Scientist: This site on a PilT protein domain protein mixes hydrophobic side chains with glutamates, mostly on helices. How can a nanobody cover the greasy parts while accommodating the charges?

The target sequence: MKILIDTNIILDVLLNRRPFVEKSARLFELAEKEKLEAFITSNSVTDIVYILRKAYRMEEIRNYLLIMFGFIKILNVAANDVVSALKMDVKDFEDAIIMQCAKQNGMDIIVSRNKKDFAGSPVKCLTVDEWYNEYCSNY

The starting nanobody: EVQLVESGGGLVQAGGSLRLSCVASGIEKIGYFLAWYRQPPGNERDWVATIMFSRTQQADSVKGRFTVSRDNAKNTLYLQMNSLEPEDTATYYCWDILKRIWGQGTLVTVSS

Predicted complex (target, then binder):
């Protein structure tokens, strides 16, 4: 199963954001055990670093993210993905990029904290709770 | 409330070895996202090593000398410290990344 996650799934874990942290950490455990493939878009990493600087030193951010990206794969955002996302009738441009990349890279689902942002997505979107309840018992 | 307790610190001569341990209090399991930090006398806490599940990384200053590991059966985080140098003198802390809790600290003193 190929899962594209948004920035919040990583931030929830590294900033201990309740109530989301435990189920997001379970997703990462399954990815580390190779029971699923977890992905994030490259532009999301920039946002993650920016937010983490408020809580961590840059050395810490580097070490944590380099370990995590050993089991979370980073997807390229190509120029044509940006152009295609701009043509989509989607309010949040970052979400349009995620939808476009999920489609172009054959993702099975998108996991996000707020699935309302992904209304009309060509790839099924679940909250982390919905993913946990629907798929986590299979592992 | 989960508490982390370090042990294994002490006085050691340069070139020597120590193994530090960190356990969670009571019946709690130690987490999977853990780090070791150290605070040299009169200085800020510095990152030493991180373990997430089975994956590890060490600071450049200790790479090749220190090894972080986790024993699930004993519910214990370890830091194996070899080829100790006087610059390694510090209070060592374990840090639970997800819960954002520090241990109490264990003092390591390396004499020349």
């Amino acid at each position: 199963m190929k899962i594209l996650i948004d920035t919040n799934i990583i931030l929830d874990v590294l900033l201990n954001r309740r109530p989301f942290v435990e189920k997001s950490a379970r997703l990462f455990e399954l990815a580390e055990k190779e029971k699923l493939e977890a992905f994030i878009t490259s532009n999301s990493v920039t946002d993650i670093v920016y937010i983490l600087r408020k809580a961590y030193r840059m050395e810490e951010i580097r070490n944590y993210l380099l370990i995590m990206f050993g089991f979370i794969k980073i997807l390229n955002v190509a120029a044509n993905d940006v152009v295609s996302a701009l043509k989509m009738d989607v309010k949040d441009f970052e979400d349009a990029i995620i939808m476009q990349c999920a489609k172009q890279n054959g993702m099975d689902i998108i996991v996000s904290r707020n699935k309302k942002d992904f209304a009309g997505s060509p790839v099924k979107c679940l909250t982390v709770d919905e993913w946990y309840n629907e798929y986590c018992s299979n592992y | 409330e989960v508490q982390l307790v370090e042990s294994g610190g002490g006085l050691v001569q340069a070139g020597g070895s120590l193994r530090l341990s960190c356990v969670a209090s009571g019946i709690e399991k130690i987490g999977y996202f853990l780090a070791w930090y150290r605070q040299p006398p009169g200085n800020e806490r510095d990152w030493v090593a991180t373990i997430m599940f089975s994956r590890t990384q060490q600071a450049d200053s200790v790479k090749g000398r220190f090894t972080v590991s986790r024993d699930n059966a004993k519910n214990t985080l370890y830091l194996q410290m070899n080829s100790l140098e006087p610059e390694d003198t510090a209070t060592y802390y374990c840090w639970d990344i997800l819960k954002r809790i520090w241990g109490q600290g264990t003092l390591v003193t390396v004499s020349s």

Colleague: Burying a charge without a partner is costly, so placement matters. All structures and binding effects here are computed predictions, not laboratory measurements. Numbering runs sequentially along each chain, not by an antibody scheme.

Scientist: What does Phe33Asn do in the binder's CDR1?

Colleague: It scores far below the start. Phe33 rests against target Val13 and Phe28, whereas the mutant cannot be placed reliably. Losing a hydrophobic ring is the likely cause.

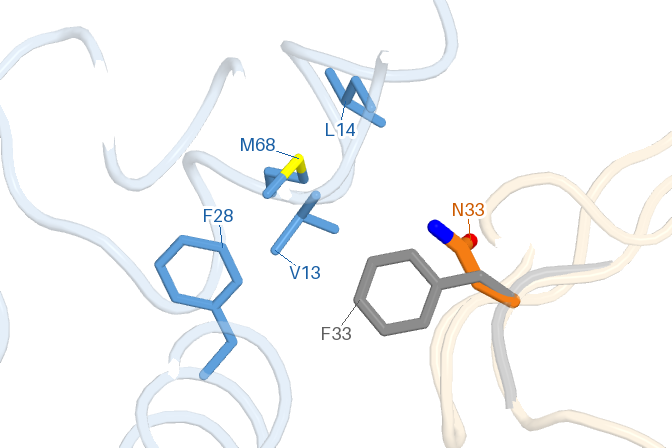
Phe33Asn is overlaid on the earlier pose near target Val13 and Phe28, with the old side chain gray, the new orange and target residues blue. The close-ups each come from a single predicted structure, whose polar contacts are dashed; the text follows the consensus of the predictions, so the two can differ.

Scientist: And Phe33Val + Arg55Gln, spanning CDR1 and CDR2?

Colleague: The modelled interface deteriorates. Val33 only grazes target Val13. Gln55 keeps Arg55's packing against target Ile67 and Phe71, but trades the Glu32 salt bridge for a backbone hydrogen bond and loses Gly70. Either mutation could be responsible.

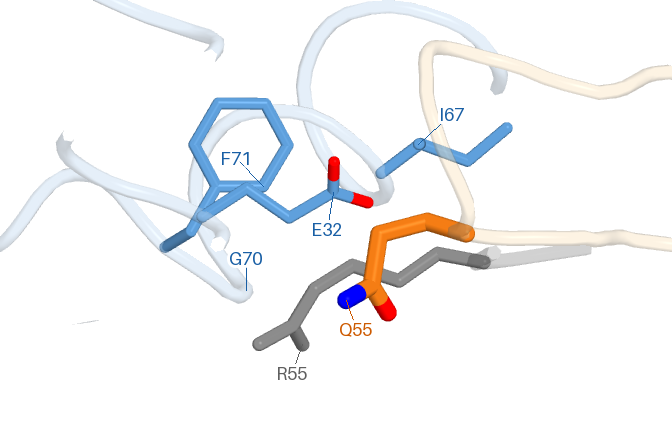
Arg55Gln is shown with target Glu32, Ile67, Gly70 and Phe71.

Scientist: What about Gln57Asn in CDR2?

Colleague: It scores above the start and becomes the best design so far. Gln57 lies against target Asn63 and Ile67; Asn57 keeps Ile67 and hydrogen-bonds to Asn63. The shorter side chain seems to position its amide better.

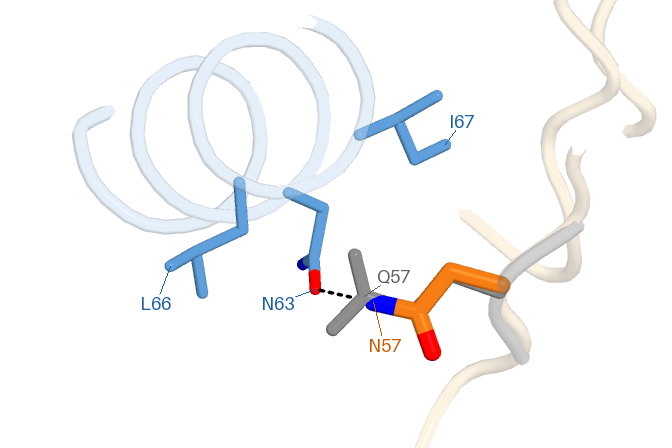
Gln57Asn appears beside target Asn63, Leu66 and Ile67.

Scientist: Building on that, Tyr32Asn + Phe33Thr in CDR1?

Colleague: That mutant is inferior by the score. Binder residue 32 hardly reaches target Glu29 either way, while Thr33 loses target Val13 and finds no stable partner. I suspect the missing Phe33 ring, but the pair doesn't isolate it.

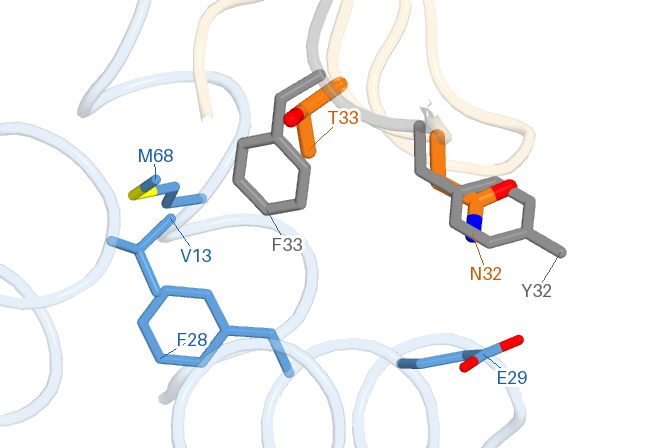
Tyr32Asn + Phe33Thr is shown with target Val13, Phe28 and Glu29.

Scientist: How does Leu98Val fare in CDR3?

Colleague: It scores about level, so leucine stays. Valine keeps the backbone hydrogen bond to target Asn16 but gives up packing against Val13. Elsewhere, target Asn63 switches its hydrogen bond from binder Asn57 to Thr50.

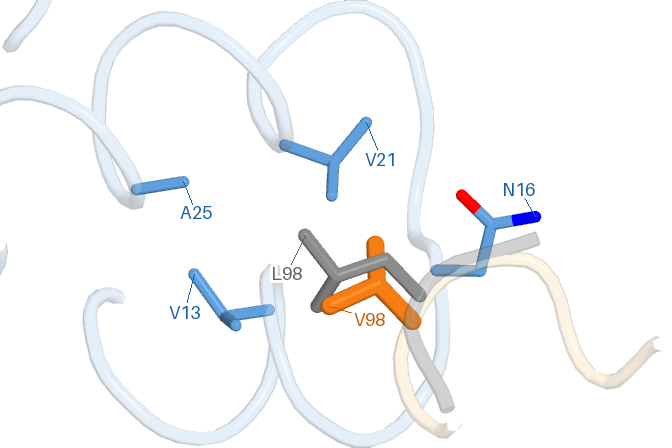
Leu98Val is drawn with target Val13, Asn16, Val21 and Ala25.

Scientist: And Tyr32Asp in CDR1?

Colleague: Predicted binding is essentially unchanged, and Tyr32 remains. A glancing contact with target Glu29 gives way to a negative charge near that glutamate. Perhaps water screens the repulsion.

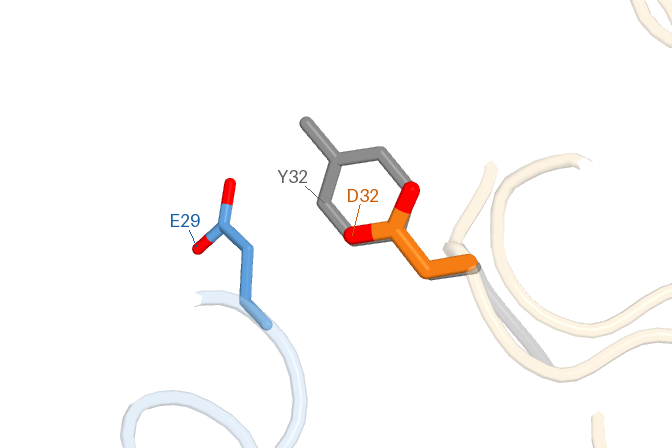
Tyr32Asp appears beside target Glu29.

Scientist: What happens with Leu98Phe in CDR3?

Colleague: The modelled interface deteriorates sharply. Leucine's contacts with target Val13 and Asn16 are replaced by packing against Leu14 and Leu15. The pose shifts, and binder framework Tyr37 loses its hydrogen bonds to target Glu60 and Tyr64. The ring may be too bulky for the earlier arrangement.

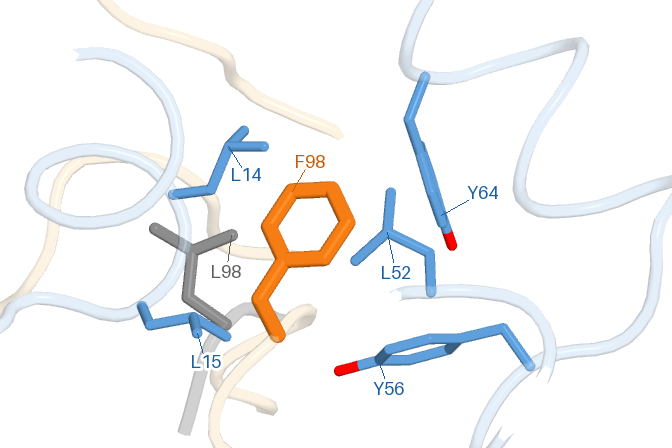
Leu98Phe is shown near target Leu14 and Leu15, with the old binder overlaid on the new pose.

Scientist: Next door, Ile97Thr?

Colleague: It is predicted to impair binding. Threonine keeps isoleucine's contact with target Tyr64 and adds Tyr56, but binder Tyr37 loses its hydrogen bond to Tyr64, and binder Phe33 changes partners. A hydroxyl may suit these aromatic surroundings less well than hydrocarbon does.

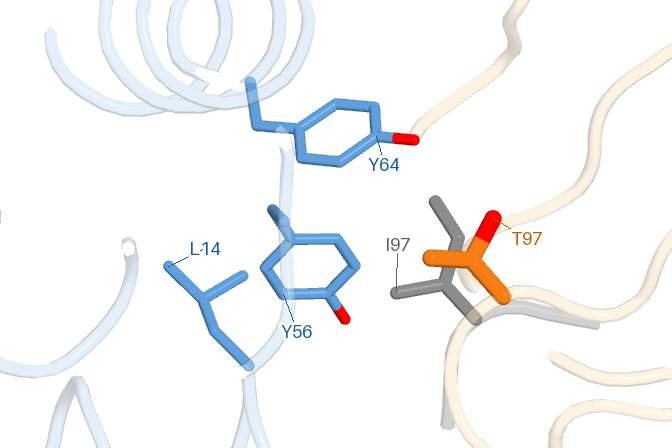
Ile97Thr is drawn among target Leu14, Tyr56 and Tyr64.

Scientist: And Arg100Gly, also in CDR3?

Colleague: This one is superior by the score and is carried forward. Arginine contacts target Asn16 and hydrogen-bonds to Tyr56; glycine merely brushes Asn16. However, binder framework Trp47 gains packing against target Glu60 and Tyr64. Removing a long side chain may let the binder settle better elsewhere.

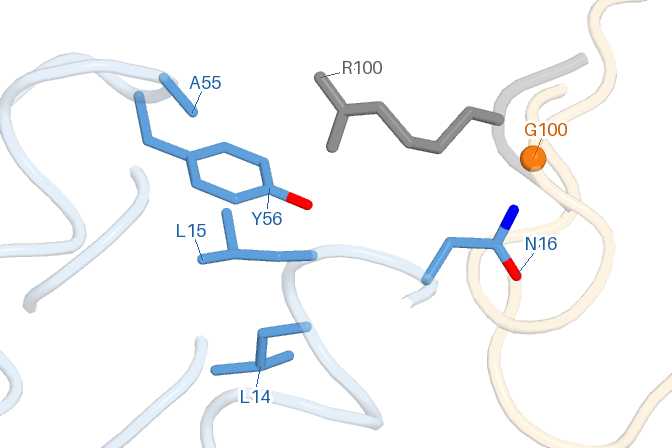
Arg100Gly is shown with target Asn16, Ala55 and Tyr56.

Scientist: What about its neighbor, Lys99Leu?

Colleague: It roughly ties with the best design so far and isn't kept. Lysine scarcely meets target Asn16, while the leucine mutant makes a backbone hydrogen bond to it, with no evident benefit.

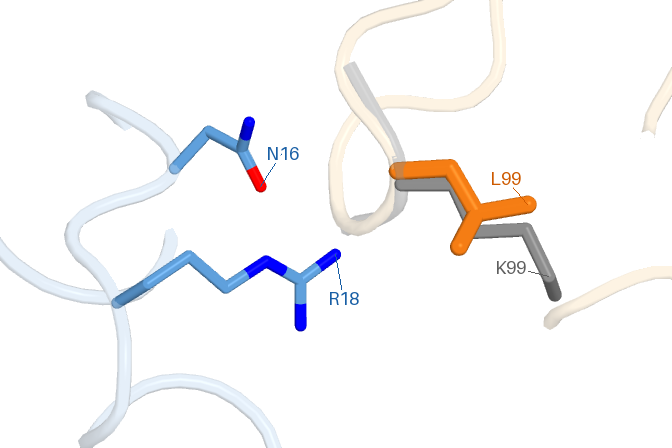
Lys99Leu appears with target Asn16 and Arg18.

Scientist: Back in CDR2, Met52Ile?

Colleague: It scores far below the best design so far. Methionine nestles against target Tyr64, Ile67 and Met68. Isoleucine keeps Ile67 and reaches Phe71 but loses the other two. Both residues are hydrophobic, so methionine's flexible, unbranched shape probably matters.

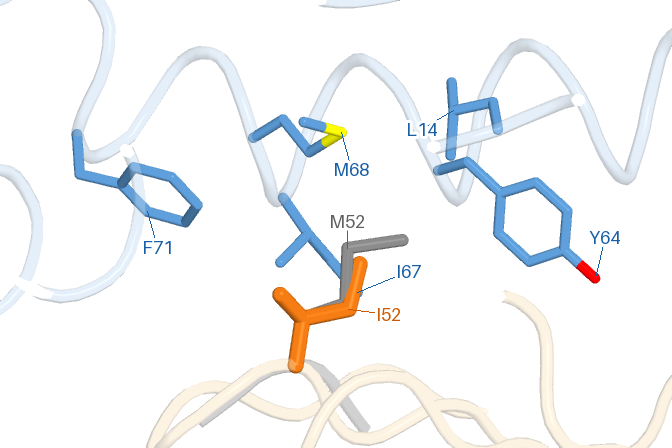
Met52Ile is drawn among target Tyr64, Ile67, Met68 and Phe71.

Scientist: And Arg55Thr in the same loop?

Colleague: It is predicted to impair binding severely. Threonine retains only target Ile67, losing the Glu32 salt bridge, the hydrogen bond to Gly70's backbone and the packing against Gly70 and Phe71. Arginine apparently suits this mixed surface by combining a hydrocarbon stalk with a charged tip.

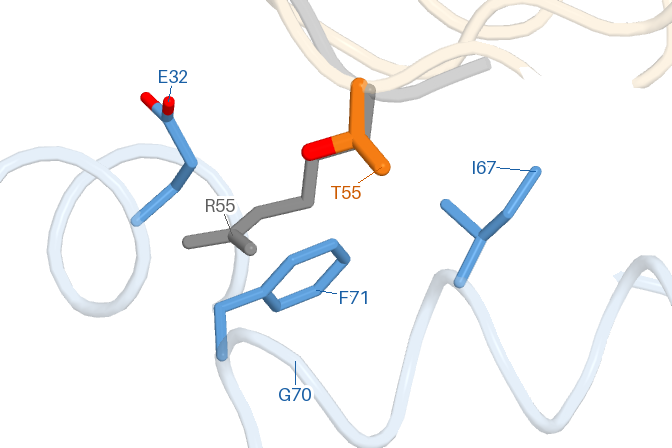
Arg55Thr is shown with target Glu32, Ile67, Gly70 and Phe71.

Scientist: What does Phe33Arg do in CDR1?

Colleague: It is far inferior by the score. Phe33 at this stage touches target Val13, Phe28 and Phe71; with arginine, no dependable pose emerges. That hydrophobic patch presumably accommodates a charge poorly.

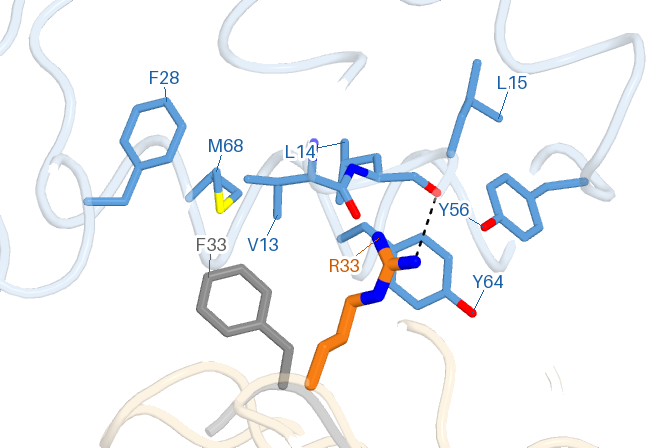
Phe33Arg appears with target Val13, Leu14, Phe28 and Met68.

Scientist: How about Leu98Val in CDR3, on the current design?

Colleague: Now the modelled interface improves, and valine is kept. Leucine contacts target Val13, Val21 and Ala25. Valine keeps the last two and makes backbone hydrogen bonds to target Asn16 and Arg18, while binder Ile97 takes over Val13. Only Arg100Gly distinguishes this from the earlier Leu98Val mutant, so glycine may let the loop adjust around valine.

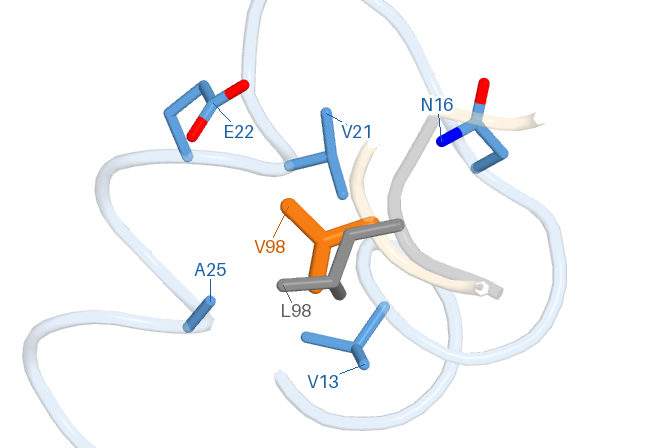
Leu98Val is drawn with target Val13, Asn16, Val21, Glu22 and Ala25.

Scientist: And Thr56Trp + Asn57Arg in CDR2?

Colleague: The pair scores above the best design so far, and both are kept. Binder residue 56 only skims target Ile67 before and after. Binder Arg57 preserves asparagine's hydrogen bond to target Asn63 and its packing against Asn63 and Ile67, and adds Leu66. That extra reach may help, though neither mutation is tested alone.

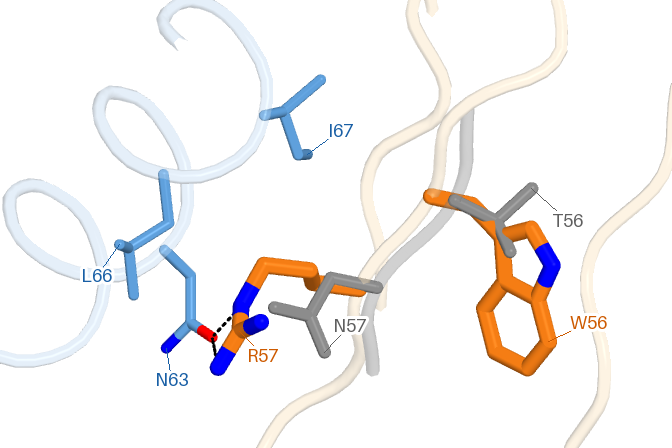
Thr56Trp + Asn57Arg is shown with target Asn63, Leu66 and Ile67.

Scientist: Which design is best overall?

Colleague: The one carrying Thr56Trp + Gln57Arg + Leu98Val + Arg100Gly. It scores far above the start, and its interface is predicted with confidence.

Its sequence: EVQLVESGGGLVQAGGSLRLSCVASGIEKIGYFLAWYRQPPGNERDWVATIMFSRWRQADSVKGRFTVSRDNAKNTLYLQMNSLEPEDTATYYCWDIVKGIWGQGTLVTVSS

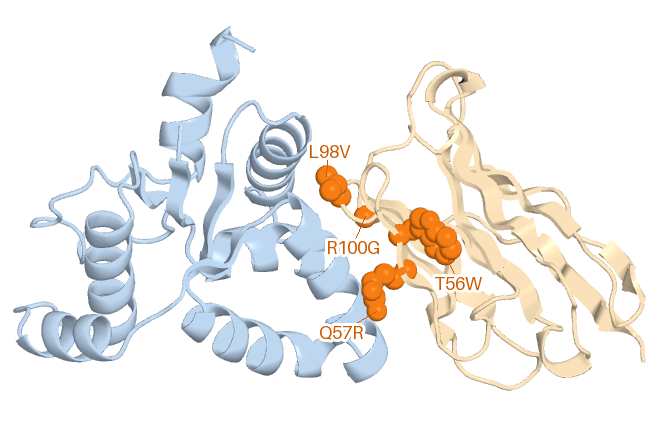
The whole final complex shows the target in pale blue and the binder in pale orange, with side chains that differ from the start as orange spheres.

Scientist: So what does this target want from a binder?

Colleague: The predictions favor well-fitted hydrophobic side chains: an aromatic Phe33 against target Val13 and Phe28, and a flexible Met52 against target Tyr64, Ile67 and Met68. Beside them, they favor a long, positive Arg55 pairing with target Glu32, and a residue at binder position 57 that hydrogen-bonds to target Asn63. Binder Tyr37, Trp47 and Phe53 also carry contacts, though no mutant tests them.

In CDR3, they favor hydrophobic Ile97 and compact Val98 together with Gly100, with backbone hydrogen bonds to target Asn16 and Arg18. They argue against small polar or charged residues at binder position 33, isoleucine at 52, threonine at 55 or 97, and a bulky ring at 98.